Shaping a nanobody against a bacterial carrier domain

Our target is a bacterial carrier domain-containing protein, or possibly one domain of it. Its sequence is: MEQPLILEIIQDTFDSLQRVGLLENRVITDDNTILLGAGSPLDSIGFVTFITELEDRVVSQGDAPDFALVLSEIHDFNADAKHLTTGTLAKYIGHATGKTETPE

The site is a largely helical surface, with hydrophobic side chains bordered by polar and charged ones. The binder is a nanobody of 118 residues, which starts as: QVQLQESGGGLVQAGGSLRLSCAASAALTDHTVAGWYRQAPGKERAAAAAADGDGSKKAADSVKGRFTISRDNAKNTVYLQMNSLKPEDTAVYYCAAGDLELMTGIYWGQGTQVTVSS

All the structures and binding outcomes here are computed, and none is measured. Residues are numbered sequentially along each chain, without an antibody numbering scheme.

At the start, the binder's CDR3 loop lays Leu100, Met103 and Ile106 across target Phe47, Val48, Ile51 and Leu71. Val33 in CDR1 meets target Ile45 and Val48, while Lys58 in CDR2 pairs with target Asp43. The binder's framework takes part too: Tyr37 and Trp108 rest against target Thr52, and Glu44 and Arg45 form salt bridges with target Arg57 and Asp56, respectively. Every change is made to the best binder so far, which we call the working design.

Which way does predicted affinity move with alanine 51 to proline, lysine 58 to arginine and leucine 100 to asparagine?

Prediction: Sharply downward. The variant cannot be placed reliably on the target, so its contacts are unknown. Proline may distort CDR2, and polar asparagine may suit target Phe47 and Val48 less than leucine does, but we cannot separate the effects.

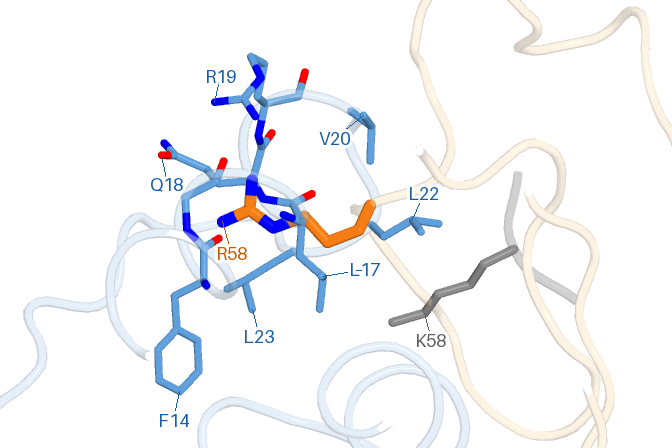
Lysine 58 to arginine, overlaid on the earlier pose near target Val20 and Leu22, with the old side chain gray, the new one orange and target residues blue. Throughout, dashed lines are the polar contacts of just the one model drawn; the discussion ignores those that don't recur across predictions.

Is a design with aspartate 52 to proline, glycine 98 to phenylalanine and isoleucine 106 to valine expected to be a stronger binder?

Prediction: No, a weaker one. Pro52 still meets target Ile45, and Phe98 in CDR3 reaches target Val48 and Leu71. However, the shorter Val106 loses target Ile51, and binder Val33 and Tyr37 give up some packing. These losses may outweigh the gains.

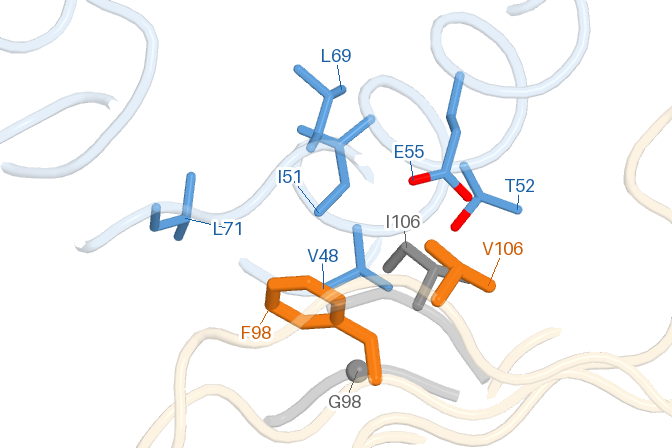
Isoleucine 106 to valine and glycine 98 to phenylalanine, with target Val48, Ile51, Thr52 and Leu71.

Do valine 33 to alanine and leucine 100 to aspartate reduce the modelled affinity?

Prediction: Yes, they reduce it. Ala33 keeps target Val48 but no longer reaches Ile45. Asp100 only grazes target Val48, where leucine also covers Ser44 and Phe47. Trimming one hydrophobic side chain and charging another probably leaves this nonpolar patch poorly covered.

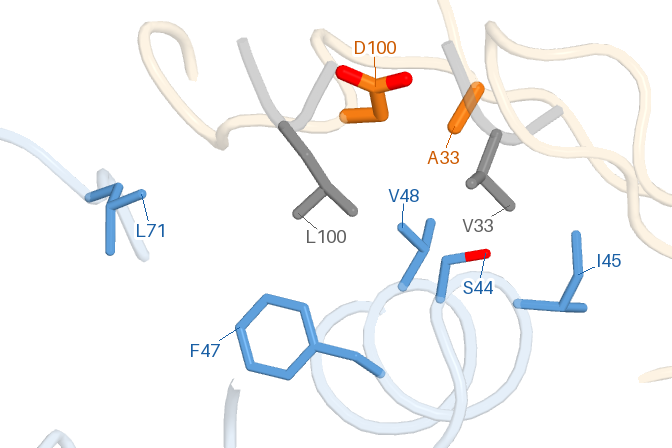
Leucine 100 to aspartate and valine 33 to alanine, with target Ser44, Ile45, Phe47 and Val48.

Suppose we change methionine 103 to serine. What happens to computed binding?

Prediction: It stays about level. Serine gives up methionine's contacts with target Leu71, Ser72 and His75, while binder Leu102 settles against target Phe47 and Ile51. The loop seems able to compensate. The working design keeps methionine.

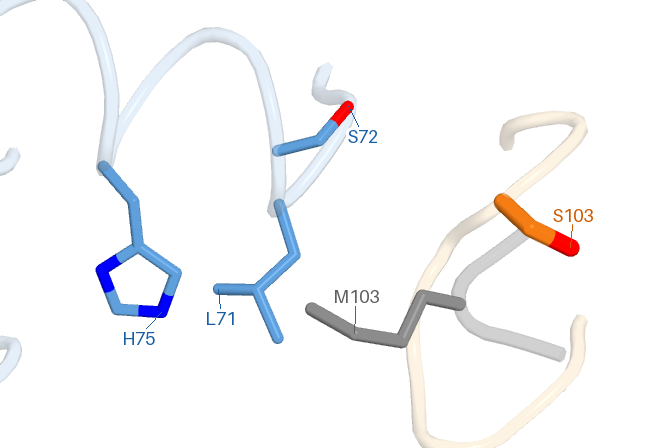
Methionine 103 to serine, with target Leu71, Ser72 and His75.

After threonine 104 to isoleucine, does predicted binding go down?

Prediction: No, it holds roughly steady. This CDR3 position loses its backbone hydrogen bond with target Leu71, which suggests that the bond is dispensable here. With no gain, threonine stays.

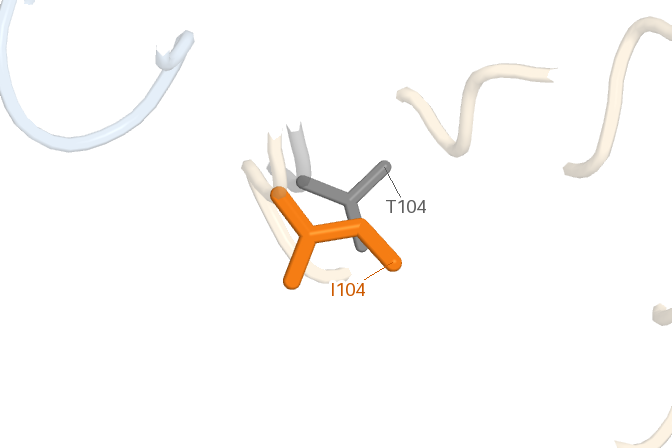
Threonine 104 to isoleucine, with no target residue near enough to draw.

In which direction does serine 56 to threonine move the modelled affinity?

Prediction: Hardly anywhere. The extra methyl group lets this CDR2 residue lean on target Ile45, which serine only brushes. That is apparently too little to matter, and serine remains.

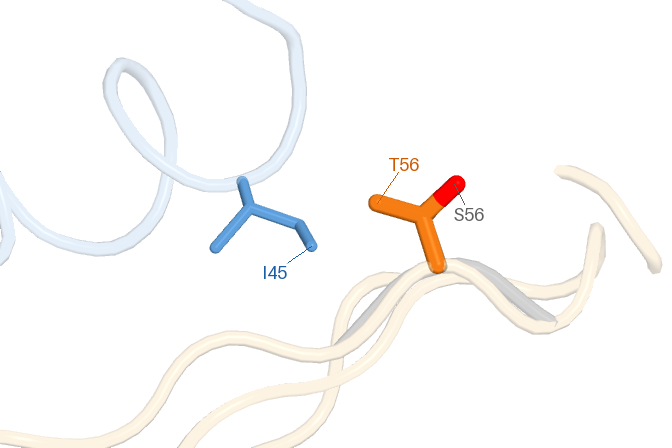
Serine 56 to threonine beside target Ile45.

Do aspartate 52 to isoleucine and serine 56 to tyrosine make a stronger predicted binder?

Prediction: No, a far weaker one. Both original residues lie by target Ile45, and no dependable arrangement of the complex emerges once they are replaced. The added bulk may crowd CDR2, but we have no contacts to check that against.

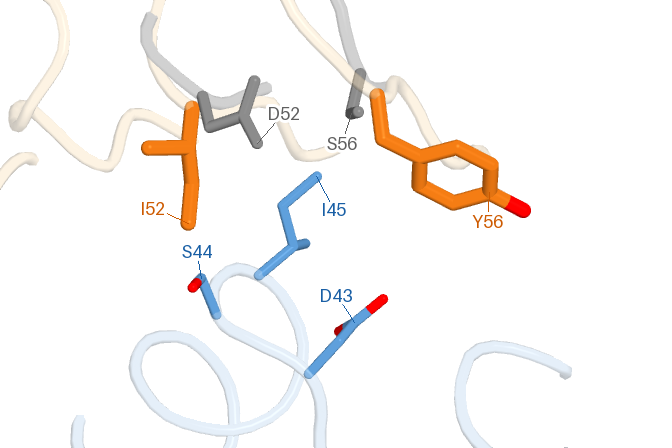
Serine 56 to tyrosine and aspartate 52 to isoleucine, overlaid on the earlier pose by target Asp43, Ser44 and Ile45.

Do glycine 105 to asparagine and isoleucine 106 to arginine lower the expected affinity?

Prediction: Yes, they lower it. In CDR3, Asn105 gains a hydrogen bond to target Thr52, but Arg106 abandons the packing against target Ile51 and Thr52 and forms no salt bridge with nearby Glu55. Binder Met103 also slips off target Ser72 and His75. The new polar contact seems a poor trade for that packing.

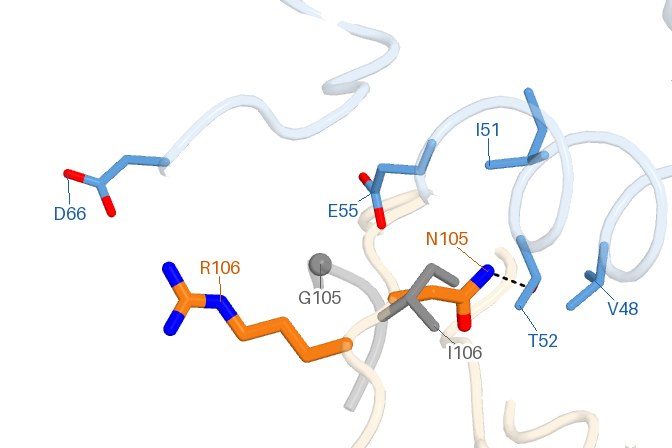
Isoleucine 106 to arginine and glycine 105 to asparagine near target Ile51, Thr52 and Glu55, with the old binder overlaid on the new pose.

If we introduce leucine 100 to alanine and isoleucine 106 to threonine, what happens to modelled binding?

Prediction: It decreases. Ala100 retains target Phe47 but loses Ser44 and Val48, and Thr106 retains target Thr52 but loses Ile51. The smaller side chains probably bury less hydrophobic surface. Our working design is still the starting one.

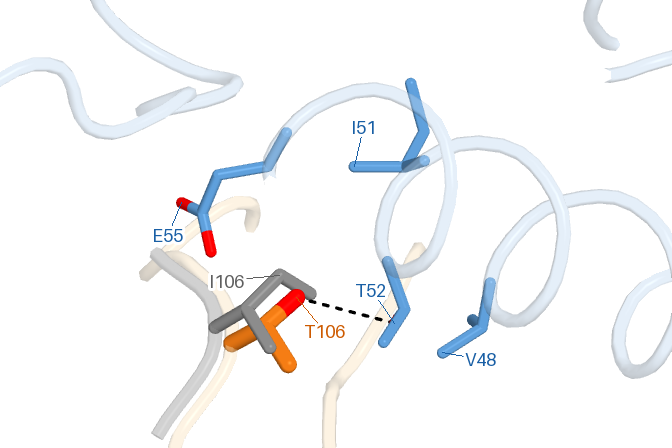
Isoleucine 106 to threonine, with target Val48, Ile51, Thr52 and Glu55.

After lysine 58 to proline and glycine 98 to methionine, does computed binding fall?

Prediction: No, it rises, and both changes enter the working design. Where glycine offers no side chain, flexible Met98 reaches target Val48, Ile51 and Leu71. Pro58 surrenders lysine's contacts, but binder Lys57 takes over the salt bridge to target Asp43 and the packing against Leu22 and Ile45. Filling a hydrophobic gap while a neighbour covers the loss is a plausible explanation, though neither change is tested alone.

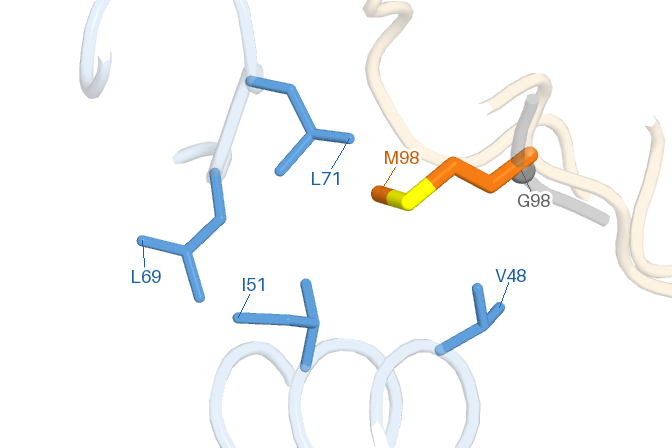
Glycine 98 to methionine among target Val48, Ile51, Leu69 and Leu71.

Where does predicted affinity go with serine 56 to phenylalanine, lysine 57 to arginine and leucine 100 to tyrosine?

Prediction: It stays about where it is. Phe56 scarcely reaches target Ile45. Binder Arg57 preserves lysine's contacts and adds a hydrogen bond to the backbone of target Leu22, while Tyr100 holds target Ser44 and Val48 but loses Phe47. Small gains and losses may cancel, and none of these changes is kept.

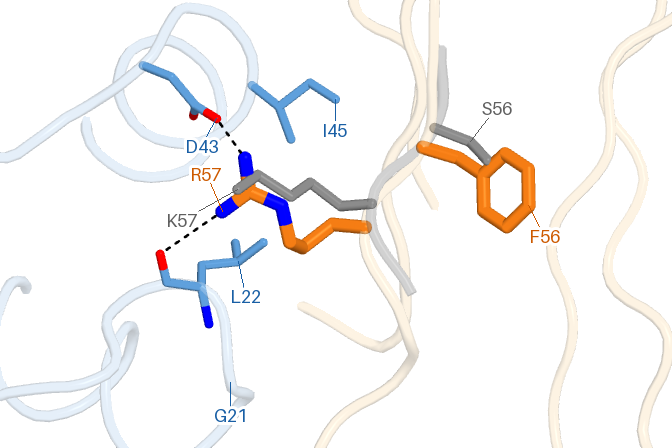
Lysine 57 to arginine and serine 56 to phenylalanine, with target Leu22, Asp43 and Ile45.

Is the design with valine 33 to threonine and aspartate 99 to valine modelled as a stronger binder?

Prediction: No, it is much weaker. Thr33 keeps target Ile45 and Val48 but loses Ser44. Val99 in CDR3 makes no lasting contact, and its neighbour Leu100 comes away from target Ser44 and Val48. Perhaps aspartate helps shape the loop, or threonine's hydroxyl sits badly on a nonpolar patch.

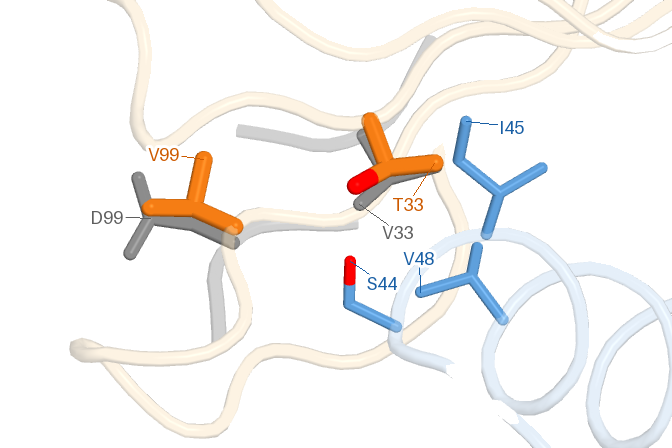
Valine 33 to threonine and aspartate 99 to valine, with target Ser44, Ile45 and Val48.

Does alanine 51 to tyrosine reduce the computed affinity?

Prediction: Yes, it does. Either residue only skims target Ile45, so the contacts do not explain the drop. A large ring may be hard to accommodate at the base of CDR2.

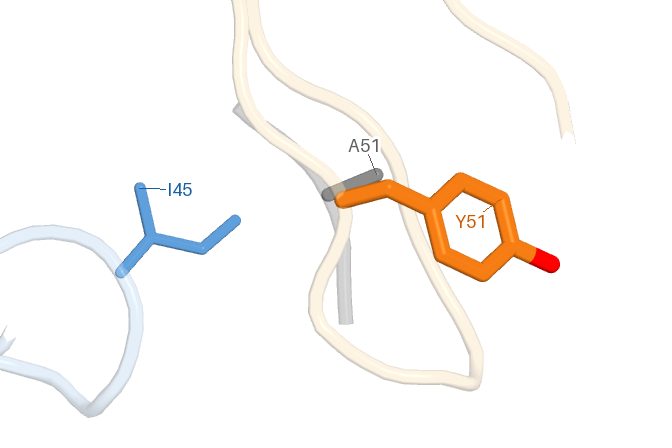
Alanine 51 to tyrosine near target Ile45.

Say we change aspartate 54 to glutamate. What becomes of predicted binding?

Prediction: It increases, and Glu54 joins the working design. Neither residue at this CDR2 position holds a contact with the target. Elsewhere, binder Pro58 gains packing with target Ile45 and binder Asp61 with target Val20, while binder Lys57 loses its salt bridge and packing. The effect looks indirect, and the contacts offer no clear reason for it.

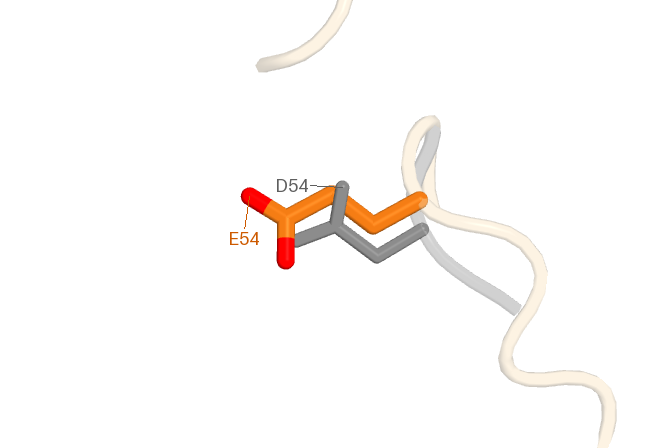
Aspartate 54 to glutamate, with no target residue close enough to show.

After threonine 32 to isoleucine, glutamate 54 to glycine and proline 58 to arginine, does modelled binding go down?

Prediction: No, it goes up, and all three changes are carried forward. Where proline meets only target Ile45, Arg58 also lies against Leu22, hydrogen bonds to its backbone and forms a salt bridge with target Asp43. A long, positively charged side chain suits this mixed surface. Binder Ile32, in CDR1, and Gly54 make no persistent contact, but may contribute through loop shape.

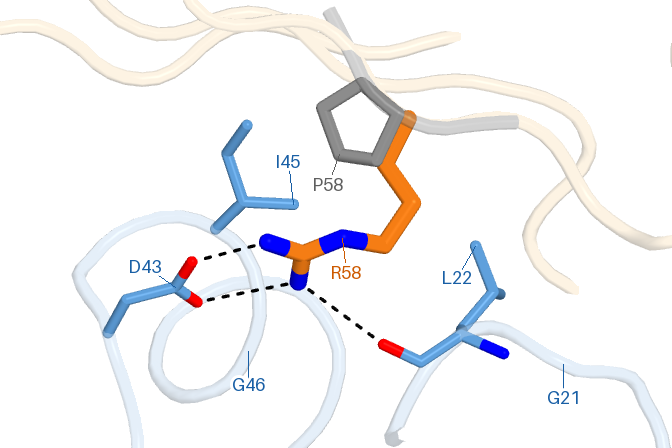
Proline 58 to arginine, with target Leu22, Asp43 and Ile45.

Which way does expected affinity move with arginine 58 to threonine, leucine 100 to isoleucine and threonine 104 to isoleucine?

Prediction: Steeply downward. Short, neutral Thr58 keeps only the packing with target Leu22. Ile100, branched nearer the backbone than leucine, merely grazes target Ser44, Phe47 and Val48, and Ile104 loses the backbone bond to target Leu71. Since that last change makes little difference alone in an earlier design, the other two are the likelier causes.

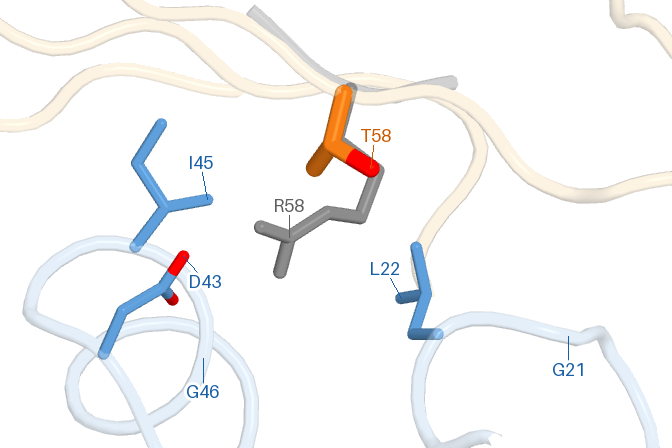
Arginine 58 to threonine, with target Leu22, Asp43 and Ile45.

Do alanine 51 to proline, aspartate 52 to tyrosine and threonine 104 to isoleucine give a stronger predicted binder?

Prediction: No, a much weaker one. In the working design, Asp52 hydrogen bonds to target Ser44 and Thr104 to target Leu71, but the variant's placement is too uncertain for comparison. A rigid proline beside a bulky tyrosine may deform CDR2.

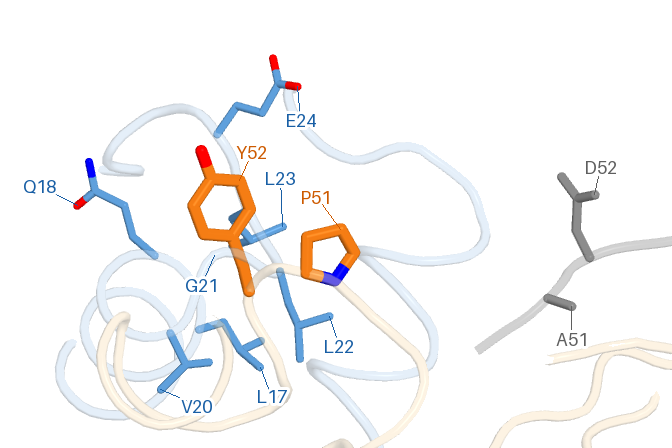
Aspartate 52 to tyrosine and alanine 51 to proline, overlaid on the earlier pose, with target Val20, Gly21 and Leu22.

Does aspartate 52 to serine reduce the modelled affinity?

Prediction: No, it leaves it much as it is. Serine trades the hydrogen bond to target Ser44 for packing against Ile45, suggesting that neither that bond nor the negative charge is essential. Aspartate stays.

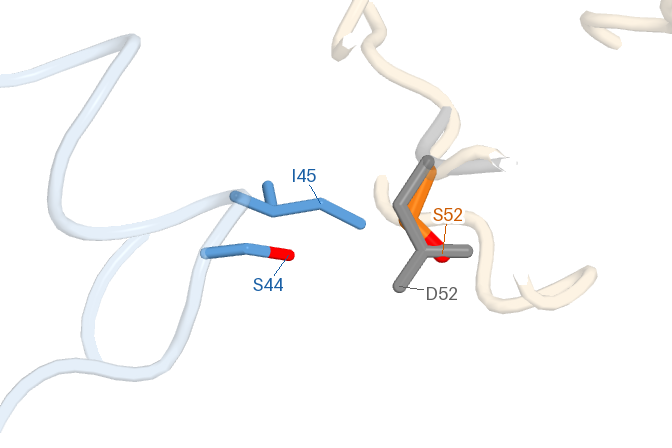
Aspartate 52 to serine, with target Ser44 and Ile45.

The best design overall therefore differs from the start by threonine 32 to isoleucine, aspartate 54 to glycine, lysine 58 to arginine and glycine 98 to methionine. It is predicted to bind far better than the starting design, and its interface is modelled with confidence. Its sequence is: QVQLQESGGGLVQAGGSLRLSCAASAALTDHIVAGWYRQAPGKERAAAAAADGGGSKRAADSVKGRFTISRDNAKNTVYLQMNSLKPEDTAVYYCAAMDLELMTGIYWGQGTQVTVSS

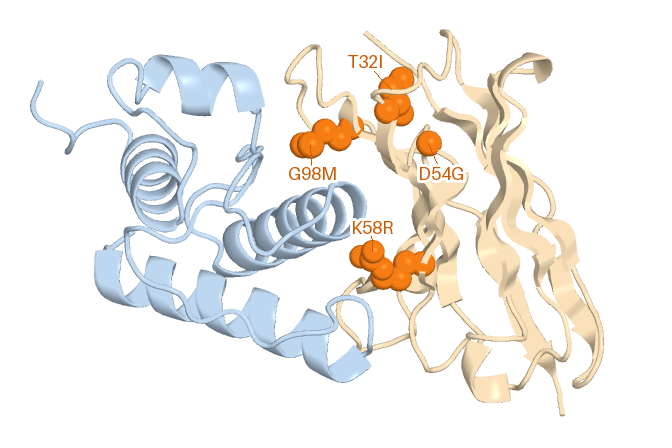
The whole final complex, with the target pale blue, the binder pale orange and side chains that differ from the start as orange spheres.

So what does this target want from a binder? The predictions favor hydrophobic cover over target Ile45, Phe47, Val48, Ile51 and Leu71, supplied by binder Val33, Met98 and Leu100, with Ile106 against target Thr52. They also favor a long, positive side chain such as binder Arg58 near target Asp43 and Leu22, although one improvement comes while that salt bridge is lost. Most of this evidence comes from combined changes, and neither arginine at binder position 58 nor added bulk at 98 guarantees a gain. The binder's aromatic Tyr37 and Trp108 and charged Glu44 and Arg45 remain in the interface, but their importance is untested.

The predictions tolerate the replacements tried singly at binder positions 56, 103 and 104, as well as serine at 52 and, in combination, tyrosine at 100. They go against designs that put proline or tyrosine at 51, put proline or a bulky residue at 52, or replace Val33 and Asp99 together. Most consistently, they favor keeping the binder's Leu100 and Ile106 over shortening them or giving them a charge.